Student: A phenylalanine on one of the target's helices sits in the middle of this site. The target is an HTH araC/xylS-type domain-containing protein, and the binder is a nanobody.

Target sequence: MAQEVLFKYSEKVSQTKNKCYSKTIIFCKNYIYSHLYEDLNREAIAKAVNLNPSYLSVLFKKEVGISMSEYIQQTKINESINLLTFTNTSIHQICSLLNFTDQSYFTKIFRKFTGTTPKDYRERYHL

Starting nanobody: QVQLQESGGGLVQAGGSLRLSCAASGNNFSEYGMGWYRQAPGKEREFVAAIFPTGATFYADSVKGRFTISRDNAKNTVYLQMNSLKPEDTAVYYCASVRRGYWGQGTQVTVSS

Predicted starting complex, target first:
């Protein structure tokens, strides 16, 4: 039932100048957003769309252009930027909230995506 | 450039309600964290509320339970629903956007006894 609706939507989704994502991939992206502060689990995502996890991984990379794992990292870094900008949540707490394994790894990934450290980012851009 | 335009301010009696709106121009509104700040006369600007693209919300302790921030990505708009208003909420309220430090021009909220 859900698969049938997803097929129909993916065929009809149209966007200006953009690649059209299937309904399945739109659902996955929304699921990641709404569960970002939880332990994200590819098997839970695949179960939610009633797909094999391996098939979902292939489909996601094909349509989005990066792996689901990389997309989750990017999304977590973007969320940490919001936390650094608007809140006084400590860097240690941000790392814990977004389920990074440790603060050193969080800093490495943050620098990869932003070119700077979380501490320096907050010092320059905290509102 | 992103431009932010607040509206919905006004005079209201204590205990009353107001809804502020912030219209944002520019691309990728859905990807940005947005927030509300306020500044009373003679005081520094202070944080009120923020909403992130994930739907996560954050509130200053002084407004928790009374104010609700929301967003409508289709309309590029952020809202602040203010209930149970107190004279202490009197201030100019500013909308803000992540990354660029953009501020709106502000909207006056005055709460009378």
């Amino acid at each position: 039932m859900a698969q049938e609706v997803l097929f129909k939507y993916s065929e009809k989704v149209s966007q200006t100048k953009n690649k059209c994502y299937s309904k399945t991939i739109i659902f996955c992206k929304n699921y990641i957003y709404s569960h970002l502060y939880e332990d994200l689990n590819r098997e839970a995502i695949a179960k939610a769309v009633n797909l094999n996890p391996s098939y979902l991984s292939v489909l996601f990379k094909k349509e989005v252009g990066i792996s689901m794992s990389e997309y989750i990292q990017q999304t977590k870094i973007n969320e940490s930027i919001n936390l650094l900008t608007f809140t006084n949540t400590s860097i240690h707490q941000i790392c814990s909230l977004l389920n990074f394994t440790d603060q050193s790894y969080f800093t490495k990934i943050f620098r990869k995506f932003t070119g700077t450290t979380p501490k320096d980012y907050r010092e320059r851009y905290h509102l | 450039q992103v431009q932010l335009q607040e509206s919905g301010g006004g005079l209201v009696q204590a205990g009353g309600s107001l809804r502020l709106s912030c219209a944002a121009s520019g691309n990728n509104f859905s990807e940005y964290g947005m927030g509300w700040y306020r500044q009373a006369p003679g005081k520094e600007r202070e944080f009120v509320a923020a909403i992130f693209p994930t739907g996560a919300t954050f509130y200053a302790d002084s407004v928790k339970g009374r104010f609700t921030i929301s967003r409508d990505n289709a309309k590029n708009t952020v809202y602040l629903q203010m209930n149970s208003l107190k004279p202490e909420d009197t201030a100019v309220y500013y909308c803000a956007s992540v990354r660029r430090g953009y501020w709106g021009q502000g909207t006056q909220v005055t709460v009378s006894s």

How do they meet?

Tutor: That phenylalanine is target F86, surrounded by binder Y37, A50, F52 and V98. Nearby, binder T54 hydrogen-bonds to target E79. Numbering runs sequentially along each chain, without an antibody scheme. All structures and binding effects here are computed, not measured. We compare each mutant with the reference, the best design so far.

Student: What is the expected affinity change for Y32T+T54I in the binder?

Tutor: A large decrease. In the reference, Y32 in CDR1 grazes target N82, while T54 in CDR2 rests against target L36 and E79. Isoleucine cannot keep the hydrogen bond to E79, but the mutant has no reliable pose, and either substitution could be responsible.

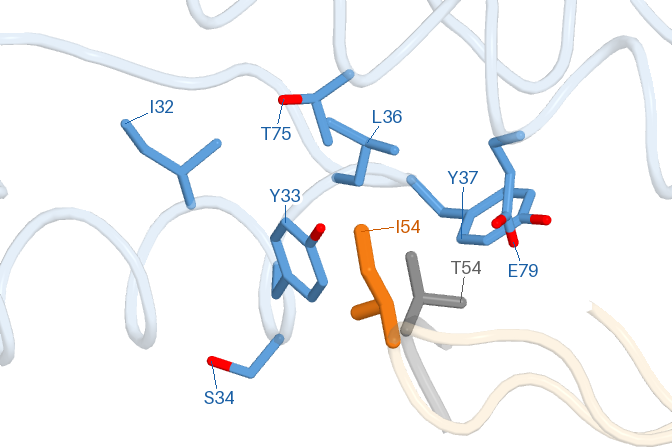
T54I on the reference pose near target L36 and E79, with the old side chain gray, the new one orange and target residues blue. These views use one predicted model apiece and draw its polar contacts as dashes; some don't hold up in repeat predictions, and the text doesn't count them.

Student: Does G35T+A50S tend to improve or spoil binding?

Tutor: It is predicted to spoil it badly. Binder G35 lies just within reach of target F86, and A50 packs against that ring. No dependable pose emerges, so I can only infer that added bulk or polarity suits this hydrophobic spot poorly.

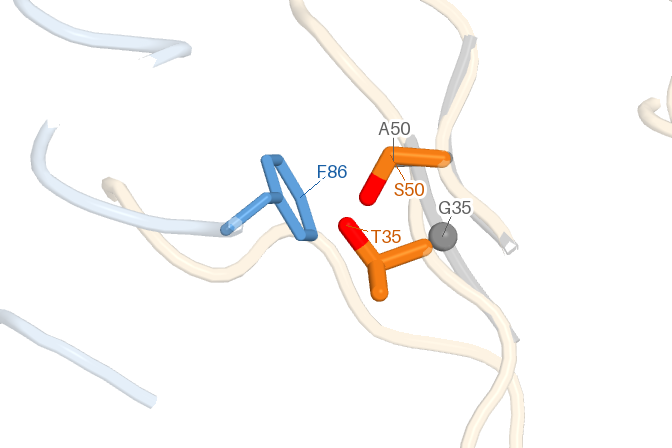
G35T+A50S overlaid on the reference pose beside target F86.

Student: Does F52L+V98G strengthen binding?

Tutor: No, predicted binding gets weaker. Binder F52 lies against target E79, N82, L83 and F86, and the smaller leucine loses F86. In CDR3, V98 packs against target I81, N82, T85 and F86, which glycine hardly reaches. The pose also shifts. Both substitutions uncover F86, a plausible cost.

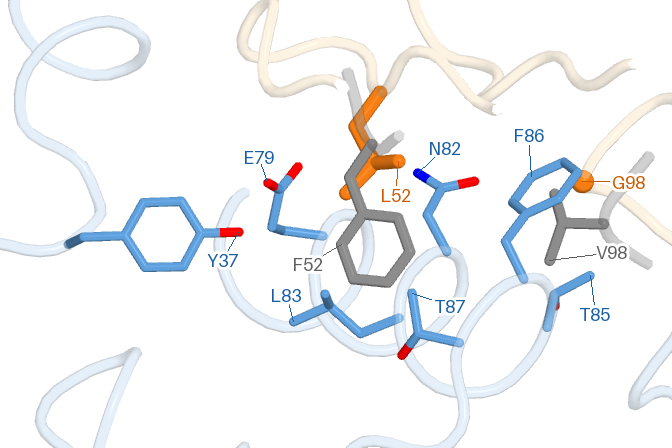
F52L+V98G with target E79, N82, L83, T85 and F86.

Student: How is affinity expected to change with M34E+V98D?

Tutor: It increases, and this mutant becomes the reference. Binder position 34 only brushes target F86 before and after, and D98 gives up valine's packing, so the local contacts don't explain the gain. Elsewhere, binder Y37 gains a hydrogen bond to the F86 backbone, and framework F47 settles against target F86 and T87. Those gains may outweigh losing binder G33's backbone hydrogen bond to target N82 and T54's contact with target L36.

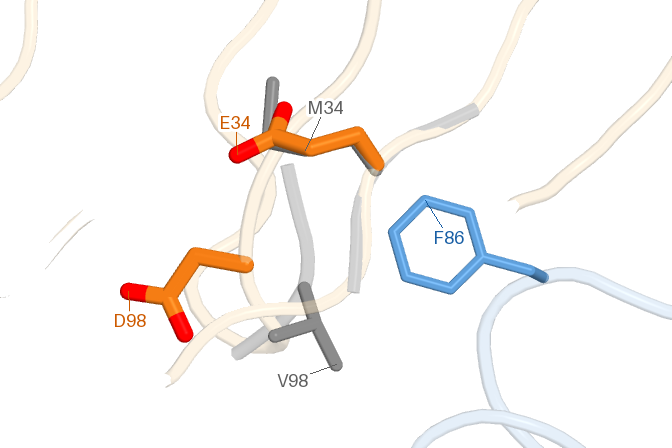
M34E+V98D near target F86, with the previous binder overlaid on the new pose.

Student: Would F52L+R99F help or harm binding?

Tutor: It harms predicted binding greatly. Leucine again loses target F86. Binder R99 lies along target L6, I81 and T85 and hydrogen-bonds to N78, whereas phenylalanine keeps only T85. Binder A50 also leaves F86. New contacts from binder F47 to target N88 and binder F58 to target L97 apparently cannot compensate.

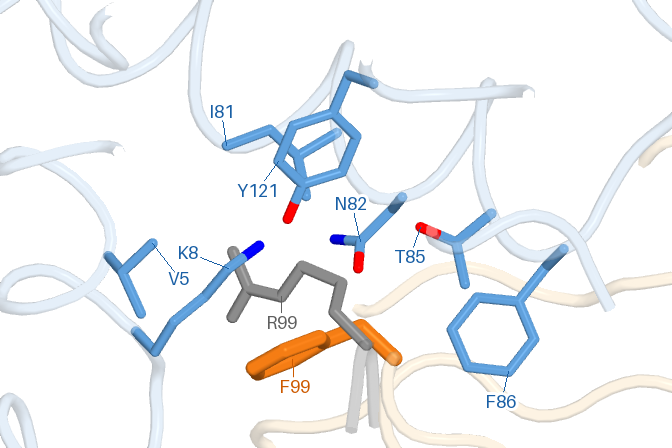
R99F with target I81, N82, T85 and F86.

Student: Is binding stronger with G35L?

Tutor: No, it is predicted to be far weaker, with no trustworthy pose. This substitution stands alone, so the cost belongs to position 35. Glycine sits at the edge of target F86, and its lack of a side chain probably leaves room that the ring needs.

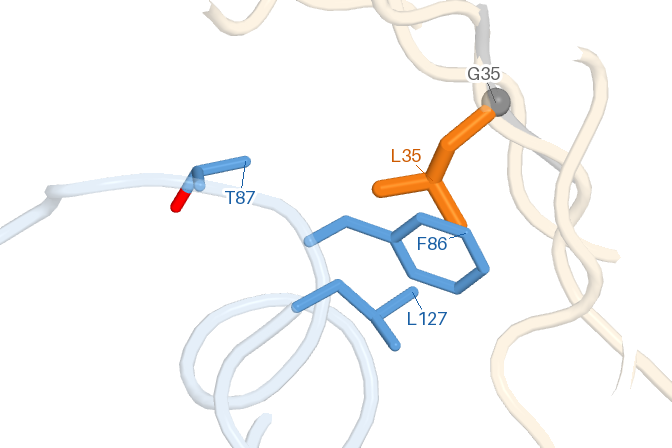
G35L on the reference pose, with target F86, T87 and L127.

Student: What affinity change should I expect from E31D+E34Y?

Tutor: None to speak of is predicted, so the reference stays. Binder E31 hydrogen-bonds to target S10, while the shorter aspartate merely skims target N78. Tyrosine at 34 stays as marginal to target F86 as glutamate. Changes elsewhere may cancel: for instance, binder G33 regains its hydrogen bond to target N82, while binder Y37 loses its bond to the F86 backbone.

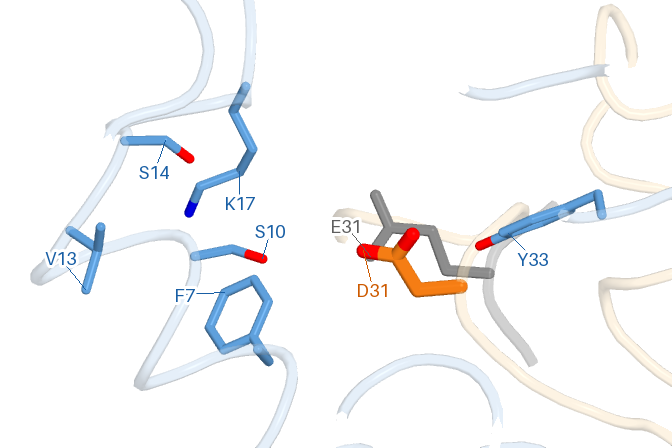
E31D with target S10, S14 and K17.

Student: Could you tell me whether Y32A+F52Y improves or spoils binding?

Tutor: It spoils modelled binding severely, leaving no reliable pose. Binder Y32 hydrogen-bonds to target S10 in this reference, which an alanine side chain cannot do. Tyrosine at 52 adds a hydroxyl to a ring nestled against target L83 and F86, where it may not fit. The effects can't be separated.

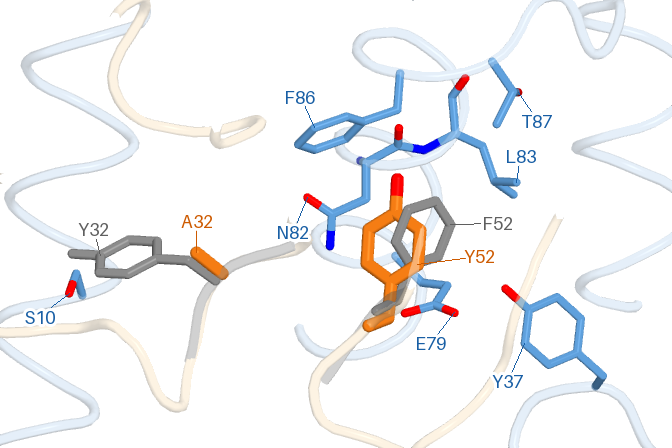
Y32A+F52Y on the reference pose, with target S10, L83 and F86.

Student: Does Y32H+F52K tighten binding?

Tutor: No, computed binding is much weaker, and the mutant cannot be placed with confidence. Histidine may not reach target S10 as tyrosine does. Lysine brings a charge to the greasy surface of target L83 and F86, probably a poor trade even with target E79 nearby.

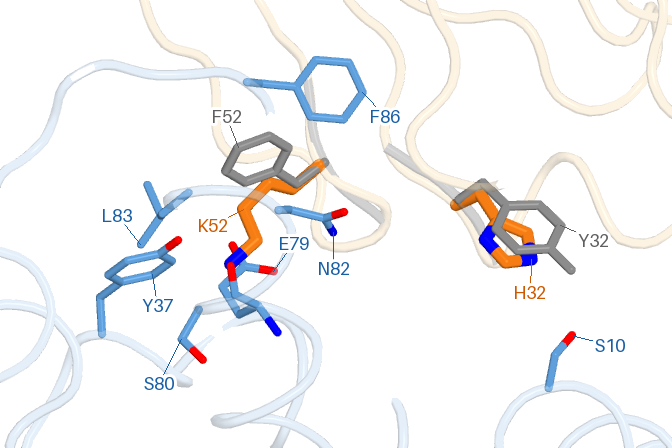
Y32H+F52K on the reference pose, with target S10, E79, L83 and F86.

Student: What is the expected effect of T54S+F58L on affinity?

Tutor: A large drop. Binder T54 touches target Y33 and hydrogen-bonds to E79, while binder F58 covers target Y37, L83 and T87. Serine keeps the hydroxyl but lacks the methyl, and leucine lacks the flat ring. Shape may therefore matter, though there is no convincing pose to check.

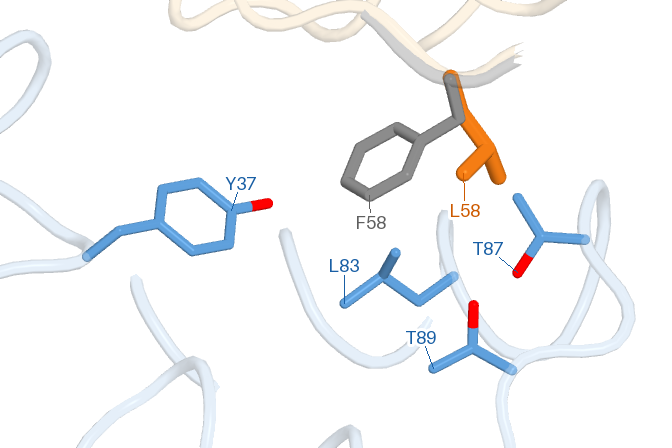
F58L on the reference pose, with target Y37, L83 and T87.

Student: Does T54K tend to improve binding or spoil it?

Tutor: It is predicted to spoil it severely. Lysine might seem a natural partner for target E79, yet no settled pose results. Threonine offers a short-range hydrogen bond while fitting against target Y33, and a long, flexible chain probably cannot reproduce that geometry.

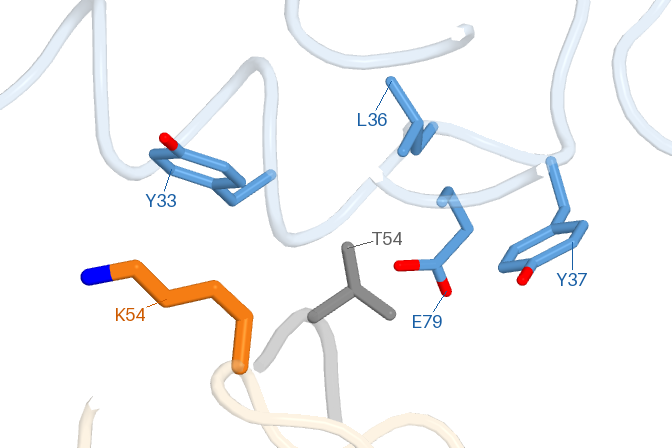
T54K with target Y33, L36, Y37 and E79.

Student: Does T54L+D98W strengthen binding?

Tutor: No, predicted binding weakens sharply, and the pose is uncertain. Leucine removes the hydroxyl that bonds to target E79. Binder D98 only grazes target F86, and tryptophan may be too large for that space. Either could account for the loss.

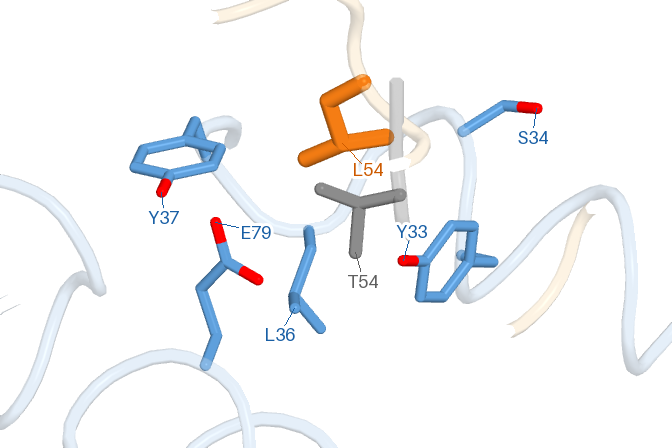
T54L with target Y33, L36 and E79.

Student: What happens to expected affinity with Y32F+F52L?

Tutor: It decreases. Without its hydroxyl, binder residue 32 loses the bond to target S10 and has no lasting target contact. Leucine at 52 once more misses target F86, and binder R99 slips off target I81. That recurring loss of F86 is suggestive, although F52L comes with another substitution each time.

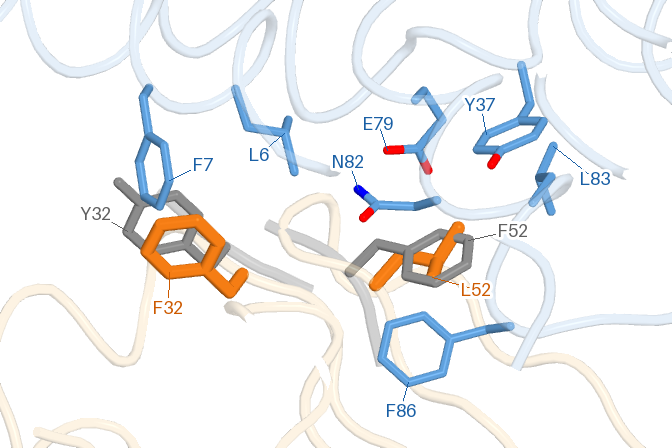
Y32F+F52L with target L6, F7, N82, L83 and F86.

Student: Is G33A likely to improve or spoil binding?

Tutor: It improves predicted binding greatly, and this mutant becomes the reference. Binder G33 scarcely reaches target N82 and F86, while alanine packs against both. The added methyl probably fills a small gap beside the ring, and it may also steady CDR1.

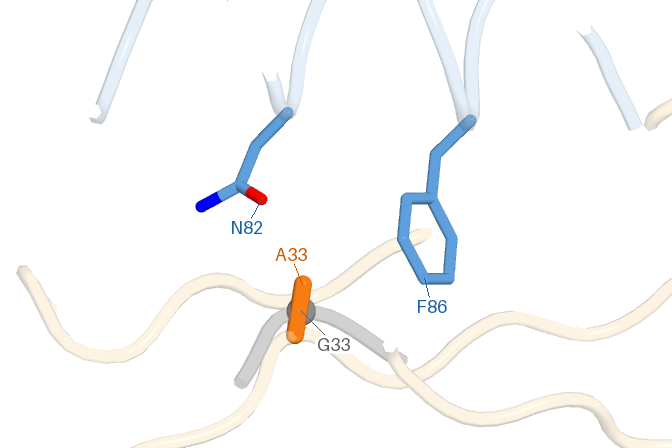
G33A with target N82 and F86.

Student: Does E31I+R100F give stronger binding?

Tutor: No, modelled binding is far weaker. Binder E31 has no persistent target contact in this reference, and R100 leans on target Y125. Both substitutions replace a charged side chain with a hydrophobic one, but with no credible pose for the mutant, the contacts leave the cause unclear.

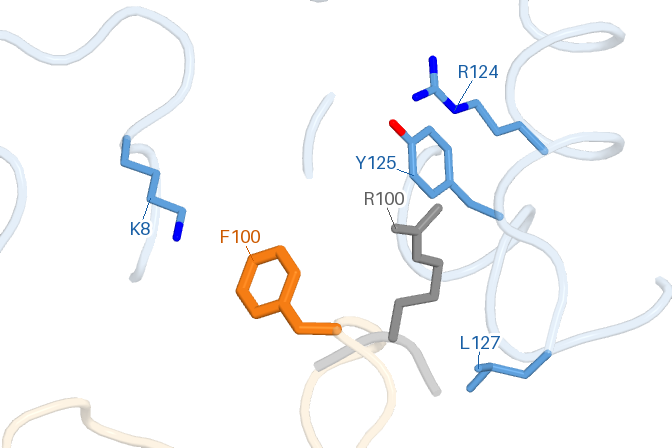
R100F on the reference pose, with target R124, Y125 and L127.

Student: What is the expected affinity change for E34V+G101R?

Tutor: An increase, making this the new reference. Binder G101 only skims target L127, whereas arginine reaches out to lie against target Q3. Valine at 34 remains peripheral to target F86, but binder D98 now packs against that ring. The added contacts may help, though neither substitution can take the credit alone.

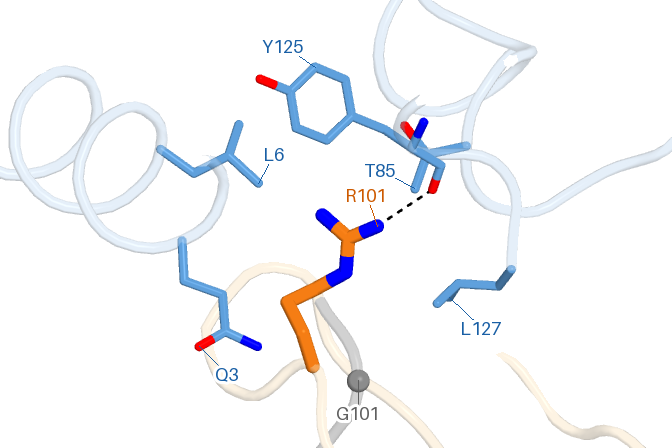
G101R with target Q3, Y125 and L127.

Student: Would A33G+F58Q improve binding or spoil it?

Tutor: It is predicted to spoil it. Glycine gives up alanine's packing against target F86, and glutamine at 58 keeps target L83 and T87 but loses target Y37. Binder W103 also leaves target L127, although binder A50 gains F86 and R101 gains target Y125. This fits the earlier benefit of alanine, but F58Q may contribute.

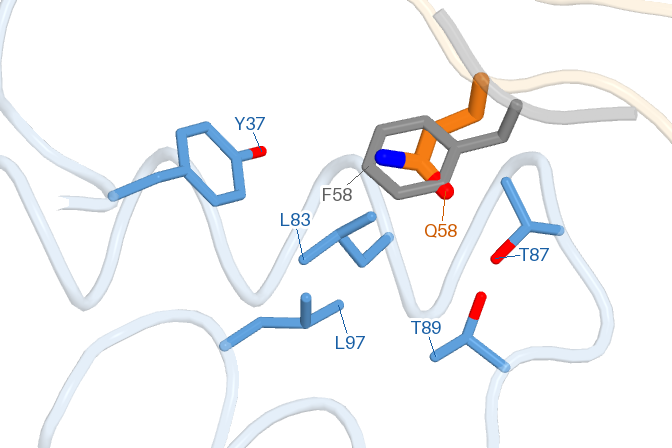
F58Q with target Y37, L83 and T87.

Student: Does F52V+Y102P strengthen binding?

Tutor: No, computed binding falls steeply, without a reliable pose. Valine is probably too short to replace binder F52 across target N82, L83 and F86. Binder Y102 makes no consistent target contact, but proline there could distort CDR3.

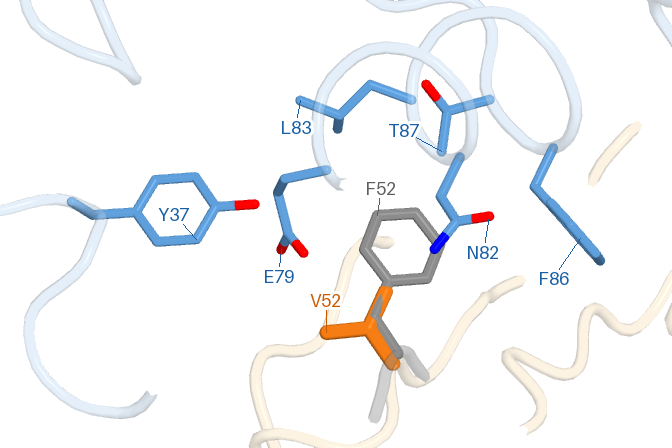
F52V on the reference pose, with target N82, L83 and F86.

Student: Which design comes out best overall?

Tutor: The one carrying G33A+M34V+V98D+G101R. It is predicted to bind far better than the start, and its interface is modelled with confidence.

Final sequence: QVQLQESGGGLVQAGGSLRLSCAASGNNFSEYAVGWYRQAPGKEREFVAAIFPTGATFYADSVKGRFTISRDNAKNTVYLQMNSLKPEDTAVYYCASDRRRYWGQGTQVTVSS

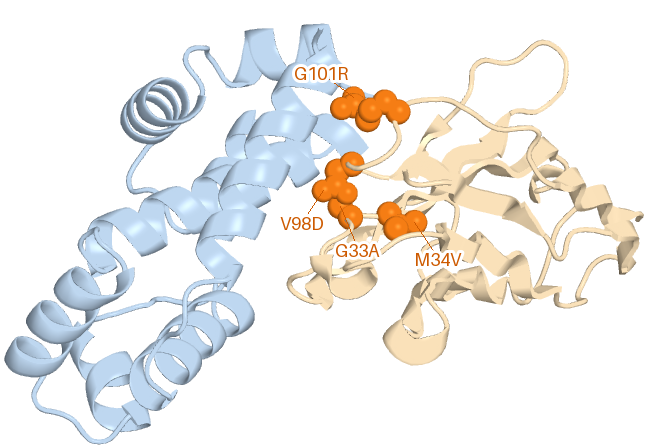
The whole final complex, with the target pale blue, the binder pale orange and side chains that differ from the start as orange spheres.

Student: So what does this target want from a binder?

Tutor: The predictions favor a close fit around target F86, supplied by binder A33, Y37, F47, F52 and D98, with binder Y37 also hydrogen-bonding to its backbone. The clearest lessons concern size: alanine beats glycine at 33, while glycine beats leucine at 35. Phenylalanine looks preferable at 52 and 58, both against target L83, though that evidence comes from paired substitutions. At 54 the predictions favor threonine, which touches target Y33 and bonds to E79.

Around the rim, binder E31 forms a salt bridge with target K17, R101 meets target Q3, and W103 rests on target L127. Binder position 34 hardly touches the target and accepts varied side chains. The predictions argue against bulk at 35 and lysine at 54 and, less directly, against hydrophobic replacements for T54, giving up Y32, F52 or F58, or swapping R99 or R100 for phenylalanine.